# Side-chain variants of a nanobody designed against an archaeal metallochaperone

The starting design was a nanobody (VHH) of 115 residues, modelled with all three of its complementarity-determining regions (CDRs) against a helical face and an adjoining loop of an archaeal metallochaperone. No experiment stands behind the structures or binding outcomes described here; all are predictions.

Target sequence: MEERKVKLRIYGMTCDDCVRTVSRGLKNQEGVRDVKVSLKDGIGEVEFDPTKVSPEGLLKNKVFEKPSHYKATLMEQ

Starting binder sequence: QLQLVESGGGLVQAGGSMRLSCAASRNIEFFTVGWHRQAPGKQRELVAKILFDSTDYADSVKGRFTISRDNTKNTVYLQMNSLKVEDTAVYYCAAYDHFNFREYWGQGTQVTVSS

A model of the two together, with the target as the first chain:
């Protein structure tokens, strides 16, 4: 089983319900195994199956696309 | 666009129970859904809210009221037990879309608790 982790910088989260919403949206995406989101740091750690989704594909999650006010960028490289 | 319709209100004796329903016109999985109430001459207050499995209650109703949801029916429920006269109010369902910060309200249902 292949598994990779990335960190996302997540903008627009101001409360715990924001964190729950972003986490659920990412967890619903095919290929995503686990999501840990920090409100304080504005960071999401995502574990995923790289054969099913790419880091760029995570940024296309509906939770980050309009009309959503949440946005994300990749933190690593 | 989201439409919310409350039902289940009416007259009940103190100590009784009642269940309110809030039916949504489409999927509300990613909405925070809440029950609010407004008694005559008072400000509207949050009674209970639910997002996914997370629930929160006003202190005045803790242990007596239970909020729940059935996403397959796009419906949120408020089970009200051990009702008191002070629970008399119009109860409103509201849904908050965390994707775009839009808020939607139902028309309300009257709950009257008699002694």
């Amino acid at each position: 089983m292949e598994e990779r982790k990335v960190k996302l910088r997540i903008y627009g989260m101001t409360c715990d319900d924001c964190v729950r919403t972003v986490s659920r949206g990412l967890k619903n995406q095919e290929g995503v195994r686990d999501v840990k989101v920090s409100l304080k740091d504005g960071i999401g750690e995502v574990e995923f199956d790289p054969t099913k989704v790419s880091p760029e594909g995570l940024l296309k999650n509906k939770v980050f696309e309009k009309p959503s006010h949440y946005k994300a960028t990749l933190m690593e490289q | 666009q989201l439409q919310l319709v409350e039902s289940g209100g009416g007259l009940v004796q103190a100590g009784g129970s009642m269940r309110l329903s809030c039916a949504a016109s489409r999927n509300i999985e990613f909405f925070t859904v809440g029950w609010h109430r407004q008694a005559p001459g008072k400000q509207r207050e949050l009674v209970a809210k639910i997002l996914f499995d997370s629930t929160d209650y006003a202190d005045s109703v803790k242990g007596r009221f239970t909020i729940s949801r059935d996403n397959t029916k796009n419906t949120v429920y408020l089970q009200m037990n051990s009702l008191k006269v002070e629970d008399t109010a119009v109860y409103y369902c509201a849904a908050y879309d965390h994707f775009n910060f839009r808020e939607y309200w139902g028309q309300g249902t009257q709950v009257t608790v008699s002694s």

Residues are numbered sequentially along each chain, not by an antibody scheme. In the binder's CDR1, Glu29 formed a salt bridge with target Arg24, Phe30 lay against target Arg24, Gly25 and Lys62, and Thr32 hydrogen-bonded to target Asp17. CDR2 covered the helix bearing Asp17, with binder Leu51 on target Asp17 and Arg20, Phe52 on target Arg20, Thr21 and Arg24, and Ser54 on target Arg20.

CDR3 spanned the helices and the loop. Binder His98 rested on target Asp17 and Thr21 and made backbone-mediated hydrogen bonds with target His69 and Tyr70. Binder Phe99 sat among target Thr21, Lys62, Val63 and Ser68, its main chain hydrogen-bonded to that of target His69, which binder Phe101 also touched.

## p.Phe99Ile

In the calculations, p.Phe99Ile appeared to be neutral for binding. Isoleucine kept the main-chain hydrogen bond with target His69 and the contact with Ser68, but no longer reached Thr21, Lys62 or Val63. A smaller hydrophobic side chain therefore seemed able to stand in for the ring. The starting design remained the running best.

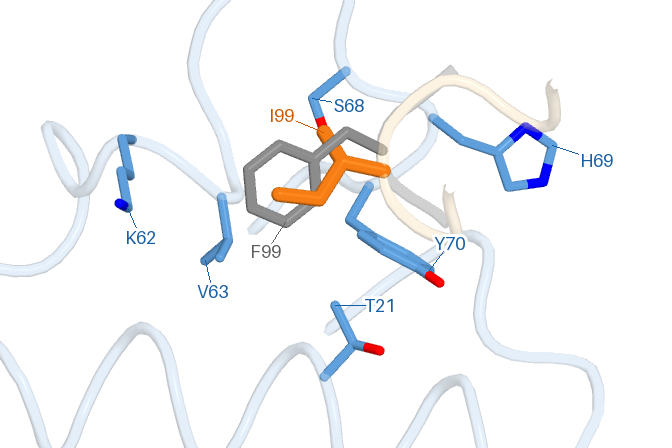
Binder p.Phe99Ile with target Thr21, Lys62, Val63, Ser68, His69 and Tyr70; in the close-ups, the old side chain is gray, the new one orange and the target residues blue. These views use one predicted model apiece and draw its polar contacts as dashes; a bond that most other predictions lack is treated as absent in the text.

## p.Phe99Gly

The sequence containing p.Phe99Gly was predicted to bind the target more loosely than the running best and was set aside. Phenylalanine had bridged the target's helices and loop, whereas the glycine variant could not be placed reliably. Glycine removes the side chain and frees the backbone, and either effect may have unsettled CDR3.

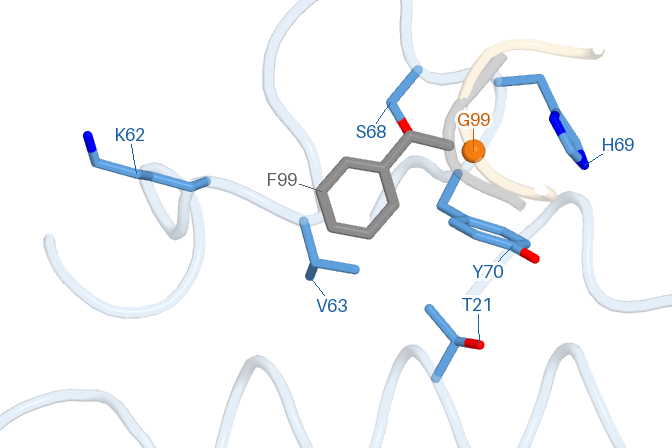
Binder p.Phe99Gly with target Thr21, Lys62, Val63, Ser68, His69 and Tyr70.

## p.Asn100Tyr

In this model, p.Asn100Tyr appeared to leave the binder no better or worse at binding the target. Asparagine had only grazed target Pro67 and His69. Tyrosine settled against Pro67 and Ser68, but binder Phe99 lost its own contact with Ser68, so gain and loss may have cancelled. The mutation was not retained.

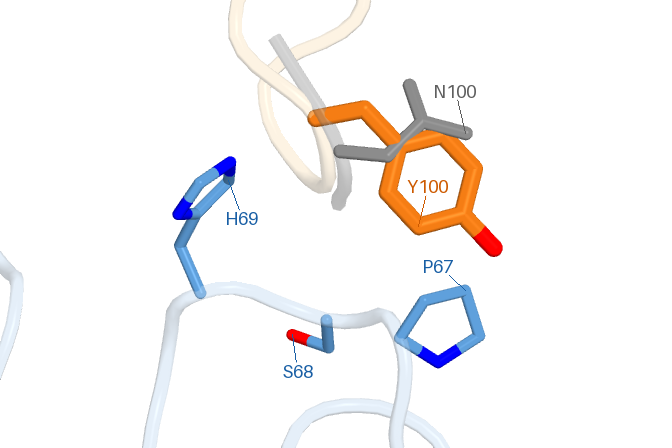
Binder p.Asn100Tyr beside target Pro67, Ser68 and His69.

## p.Ser54Glu

Modelling suggested that p.Ser54Glu might leave the binder about as potent at binding as the running best, which stayed unchanged. Glutamate lay against target Arg20, as serine had. Despite their opposite charges, the side chains formed no salt bridge.

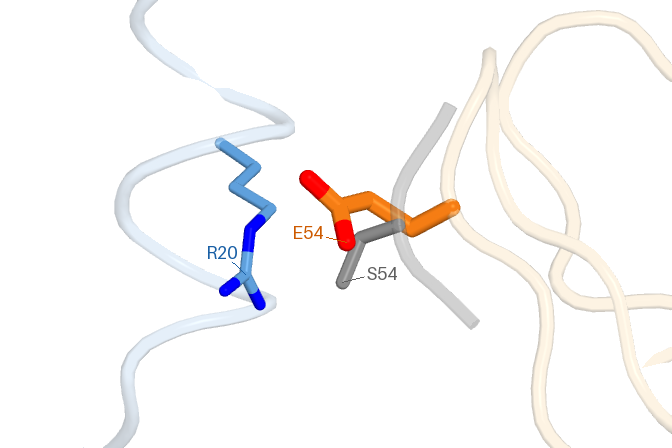
Binder p.Ser54Glu beside target Arg20.

## p.Thr32Asn

When p.Thr32Asn was evaluated, the resulting nanobody was predicted to be about as tight a binder as the running best. Asparagine preserved the hydrogen bond to target Asp17, consistent with either an amide or a hydroxyl serving as donor to the carboxylate. Threonine was kept.

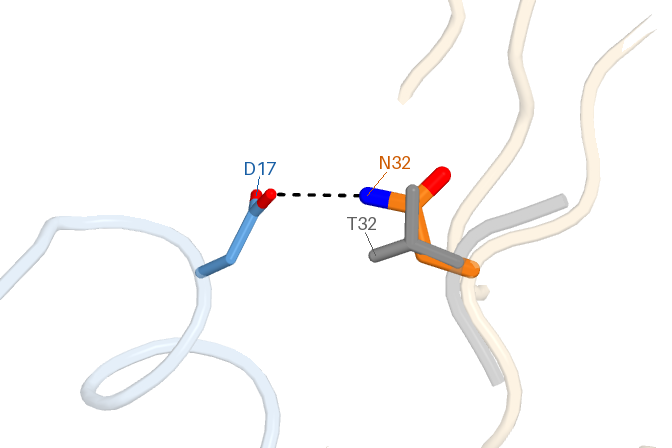
Binder p.Thr32Asn beside target Asp17.

## p.Ser54Asp

Checked in silico, p.Ser54Asp seemed to make little difference and was not carried forward. Aspartate stayed against target Arg20 and added a salt bridge to it. Nearby, target Arg24 exchanged its salt bridge with binder Glu29 for one with binder Asp53. Exposed ion pairs often barely repay the cost of displacing water, which could explain the lack of benefit.

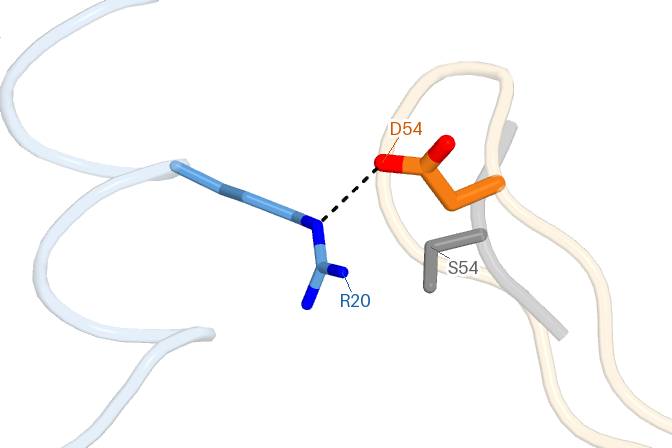
Binder p.Ser54Asp beside target Arg20.

## p.His98Phe

According to the predictions, p.His98Phe appeared to compromise binding. Histidine had contacted target Asp17 and Thr21 and hydrogen-bonded with the loop at His69 and Tyr70, but the variant yielded no dependable binding geometry. A larger, wholly nonpolar ring may suit these polar surroundings less well than an imidazole. Binder His98 was kept.

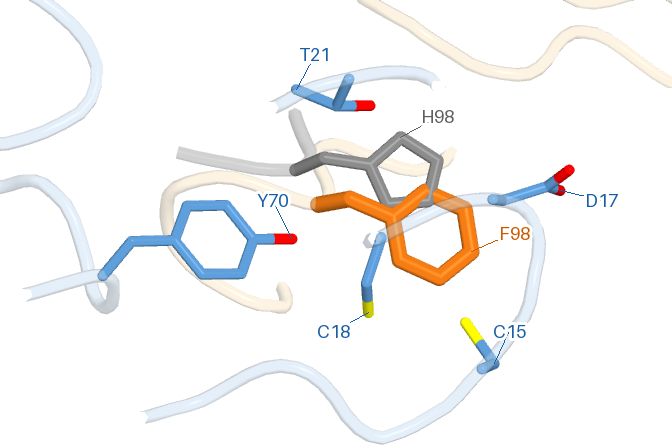
Binder p.His98Phe with target Cys15, Asp17, Cys18, Thr21 and Tyr70.

## p.Phe30Tyr

The sequence containing p.Phe30Tyr was computed to bind with essentially unchanged tightness. The ring still lay on target Arg24, Gly25 and Lys62, and its new hydroxyl hydrogen-bonded to Asn28. The shared aromatic ring seemed to matter more than the added bond, and phenylalanine stayed in the running best.

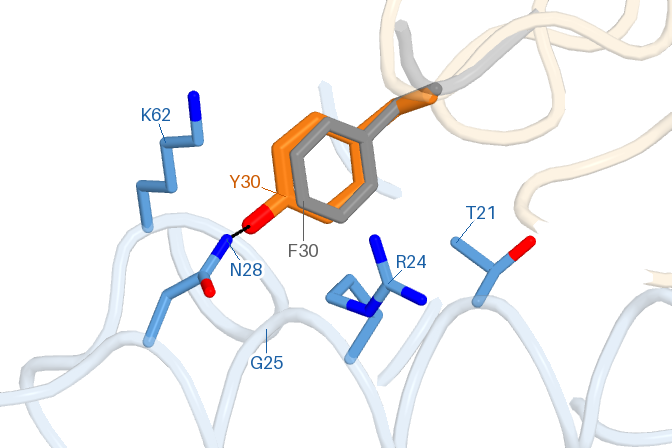
Binder p.Phe30Tyr with target Thr21, Arg24, Gly25, Asn28 and Lys62.

## p.Phe101Tyr

As modelled, p.Phe101Tyr left the binder neither better nor worse at binding the target. Tyrosine maintained the packing against target His69 and added a hydrogen bond to it, while binder Asp53 gained a salt bridge with target Arg24. These extra polar contacts brought no evident advantage, and the mutation was dropped.

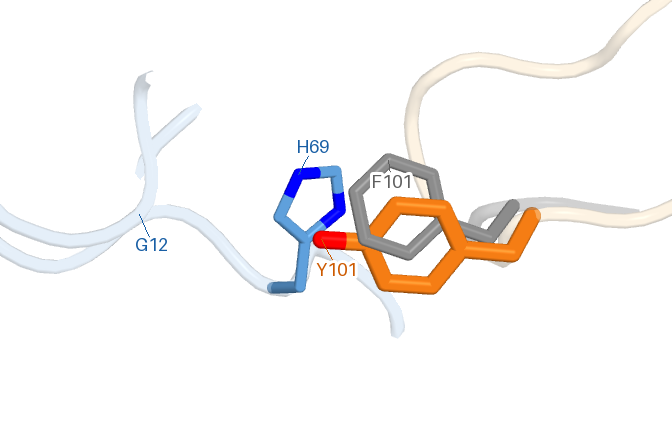
Binder p.Phe101Tyr with target Gly12 and His69.

## p.Leu51Arg

The prediction was that p.Leu51Arg might render the binder less potent at binding than the running best, so leucine stayed. It had rested on target Asp17 and Arg20, whereas the variant's position on the target was uncertain. Arginine could in principle pair with Asp17, but its length and the nearby positive charge of Arg20 may have counted against it.

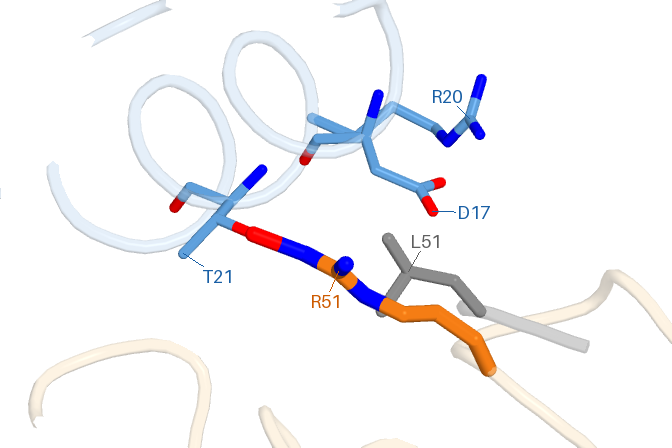
Binder p.Leu51Arg with target Asp17, Arg20 and Thr21.

## p.Leu51Ser

Evaluation of p.Leu51Ser gave a nanobody expected to bind more loosely than the running best, and it was not kept. Again, no trustworthy arrangement of the complex emerged. Since both a small polar residue and a long charged one fared worse, leucine probably supplied nonpolar bulk of a suitable size against target Asp17 and Arg20.

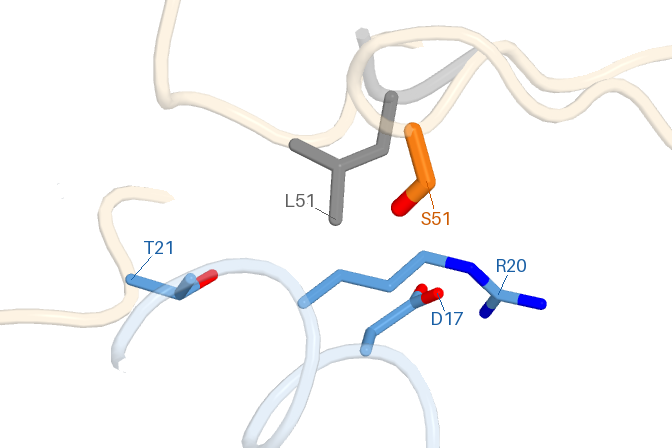
Binder p.Leu51Ser, laid onto the earlier design's pose, with target Asp17, Arg20 and Thr21.

## p.Phe99His

In silico, p.Phe99His looked like a downgrade in binding, and the starting design remained the running best. The variant's placement was too uncertain to show what became of the contacts with target Thr21, Lys62, Val63 and Ser68. Given that isoleucine had been tolerated, the result suggested that hydrophobicity mattered more here than a ring.

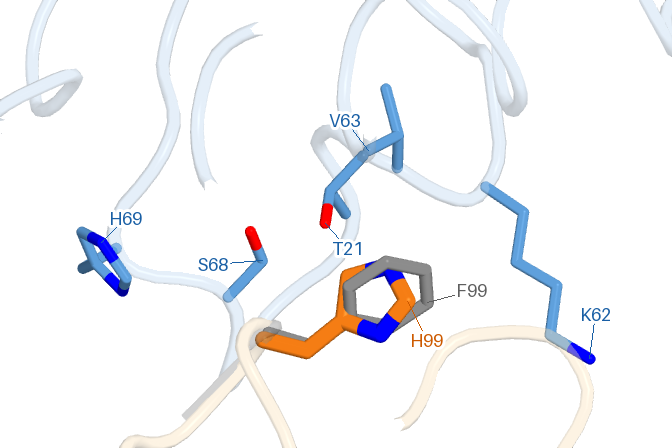
Binder p.Phe99His with target Thr21, Lys62, Val63, Ser68 and His69.

## p.Ser54Tyr

In the calculations, p.Ser54Tyr appeared to boost binding, and this variant became the running best. Tyrosine, like serine, contacted only target Arg20. An aromatic ring can offer a broad face to an arginine side chain, which may explain why it helped where glutamate and aspartate had not, although the contacts alone did not establish this.

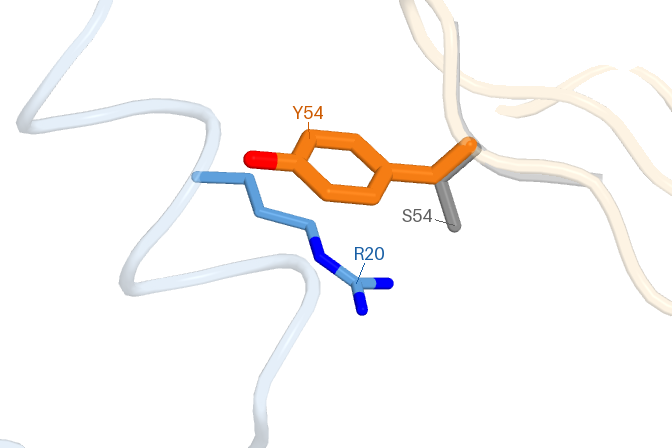
Binder p.Ser54Tyr beside target Arg20.

## p.Phe101Gln

The sequence adding p.Phe101Gln was predicted to bind the target far more tightly than the running best. Glutamine lay against target His69 as phenylalanine had, so the contacts did not explain the large gain. A flexible polar side chain may have fitted this site more comfortably than the ring of either phenylalanine or tyrosine. The mutation was carried forward with p.Ser54Tyr.

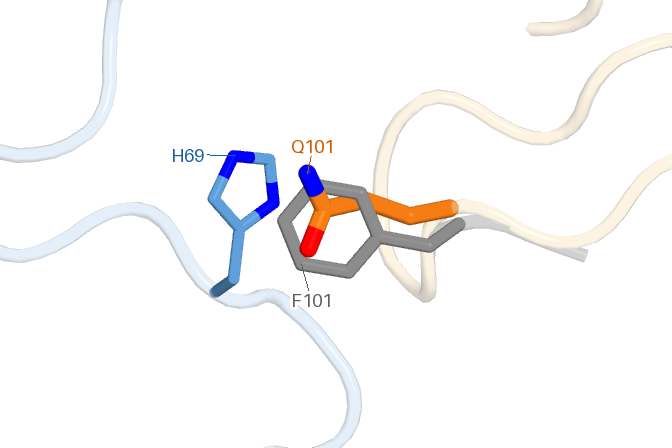
Binder p.Phe101Gln beside target His69.

## p.Lys49His

In this model, p.Lys49His appeared to leave the binder much worse at binding the target. Lysine had only brushed target Asp17, and histidine made no consistent contact. Elsewhere, binder Phe30 gained a contact with target Thr21, and binder Phe99 lost one with target Lys62. These modest shifts hardly accounted for so large a loss; lysine may have offset the charge of Asp17 or supported the binding loops. It was retained.

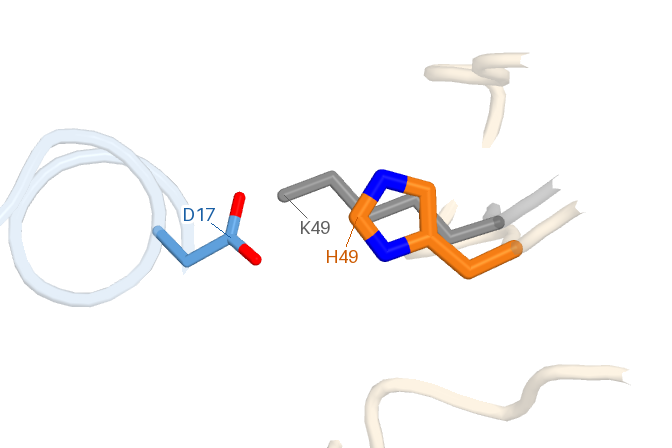
Binder p.Lys49His near target Asp17.

## p.Phe99Met

Modelling indicated that p.Phe99Met might render the binder more potent at binding than the running best. Methionine preserved the backbone hydrogen bonding with target His69 and the packing against Val63 and Ser68, gave up Thr21 and Lys62, and reached Tyr70. Binder His98 also lost touch with target Thr21.

A flexible hydrophobic chain plausibly followed the target loop more closely than a rigid ring or branched isoleucine, while supplying nonpolar surface that glycine and histidine could not. Those earlier variants had, however, been made in the starting design. The mutation joined p.Ser54Tyr/p.Phe101Gln in the running best.

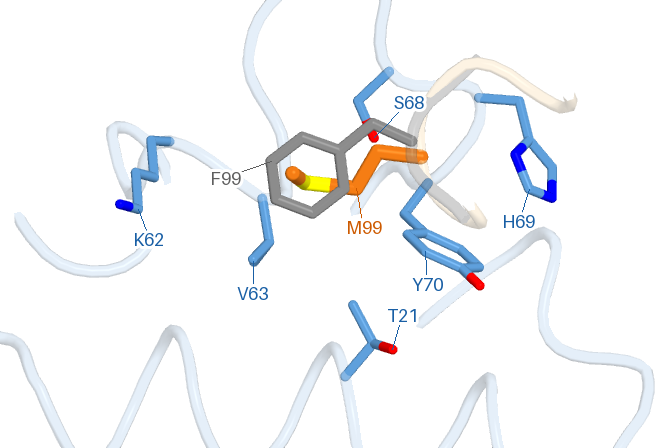
Binder p.Phe99Met with target Thr21, Lys62, Val63, Ser68, His69 and Tyr70.

## p.Tyr54Arg

With p.Tyr54Arg under evaluation, the result was a looser predicted binder than the running best. Arginine still lay against target Arg20, but brought a positive charge close to another. Repulsion, loss of the aromatic face, or both could account for the decline. Binder Tyr54 was kept.

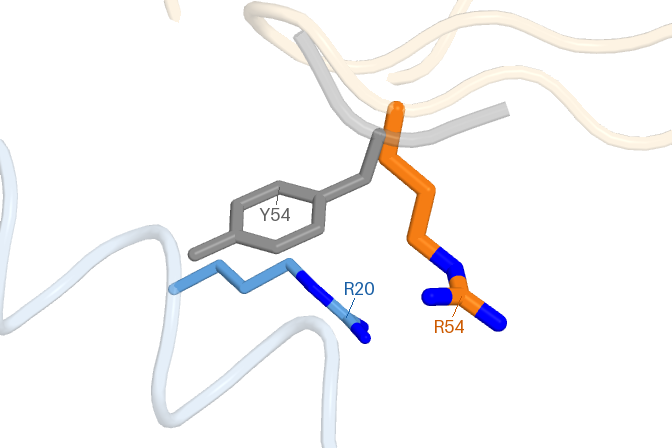
Binder p.Tyr54Arg beside target Arg20.

## p.Phe30Ser

Tested computationally, p.Phe30Ser looked like a severe downgrade in binding and was discarded. Phenylalanine had covered target Arg24, Gly25 and Lys62, whereas serine held no lasting contact. Binder Lys49 gained a salt bridge with target Asp17 and binder His98 regained target Thr21, but these apparently could not make up for the missing ring.

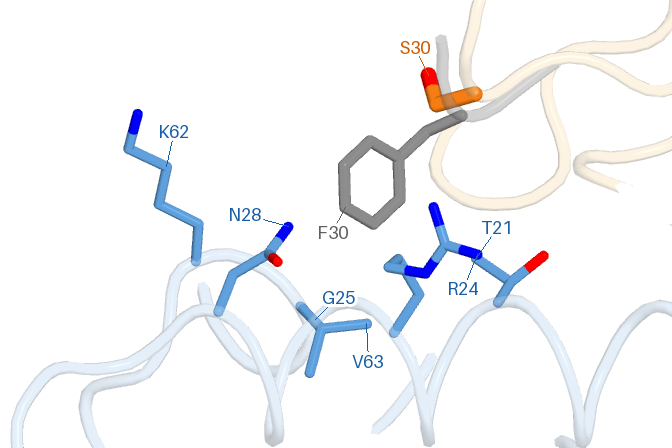
Binder p.Phe30Ser with target Thr21, Arg24, Gly25, Asn28, Lys62 and Val63.

## p.Phe30Leu

According to the predictions, p.Phe30Leu appeared to compromise binding greatly, leaving the running best unchanged. Leucine touched target Arg24 but fell short of Gly25 and Lys62. A glycine in a helix leaves a shallow patch that a flat ring can cover, which may be why tyrosine was tolerated here while serine and even hydrophobic leucine were not.

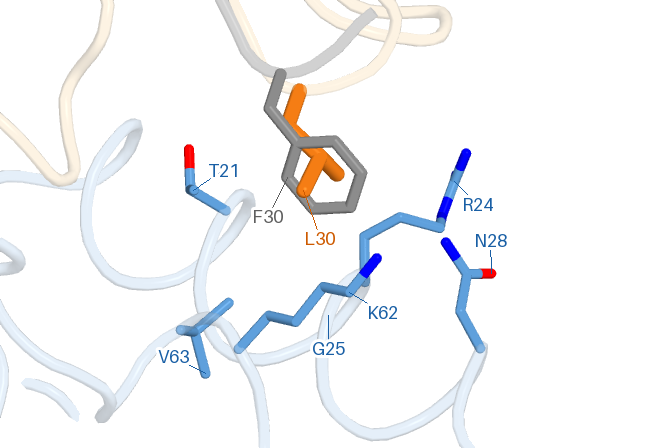
Binder p.Phe30Leu with target Thr21, Arg24, Gly25, Asn28, Lys62 and Val63.

## p.Ser54Tyr/p.Phe99Met/p.Phe101Gln

The best design overall carried p.Ser54Tyr/p.Phe99Met/p.Phe101Gln. It was predicted to bind far better than the starting design, and its interface was modelled with confidence.

Final binder sequence: QLQLVESGGGLVQAGGSMRLSCAASRNIEFFTVGWHRQAPGKQRELVAKILFDYTDYADSVKGRFTISRDNTKNTVYLQMNSLKVEDTAVYYCAAYDHMNQREYWGQGTQVTVSS

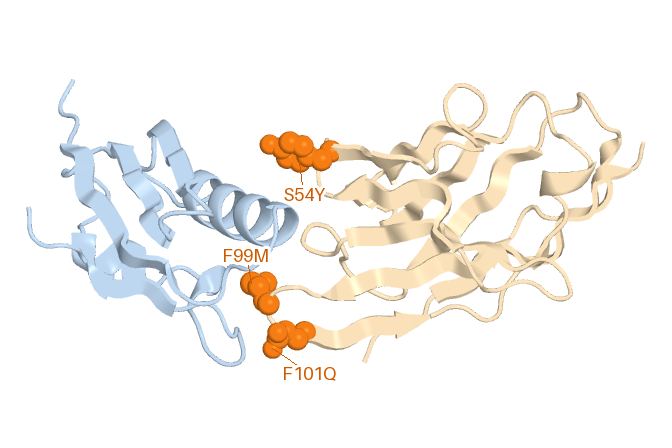
The whole final complex, with the target in pale blue, the binder in pale orange and the side chains that differ from the start as orange spheres.

Against the target's helices, the predictions favored an aromatic ring at binder position 30, covering target Arg24, Gly25 and Lys62; serine and leucine were both very costly there. They favored leucine over arginine or serine at binder position 51, and tyrosine at 54 against target Arg20, where acidic residues offered nothing over serine and arginine fell short of tyrosine. Near target Asp17, they accepted threonine or asparagine as a hydrogen-bond donor at binder position 32, preferred histidine to phenylalanine at 98, and strongly preferred lysine to histidine at 49, despite its marginal contact. Binder Phe52 remained on target Arg20, Thr21 and Arg24 but was never varied.

Along the target loop, the predictions favored a hydrophobic residue at binder position 99, methionine above all, with its backbone bonded to target His69; glycine and histidine were disfavored. Binder Asn100 rested on target Pro67 in the final design, and tyrosine had offered no advantage there, while position 101 was best served by glutamine rather than an aromatic ring. Added hydrogen bonds and salt bridges did not by themselves improve predicted binding. The favored binder laid aromatic faces on the target's arginine-bearing helix and flexible side chains, one hydrophobic and one polar, against its loop.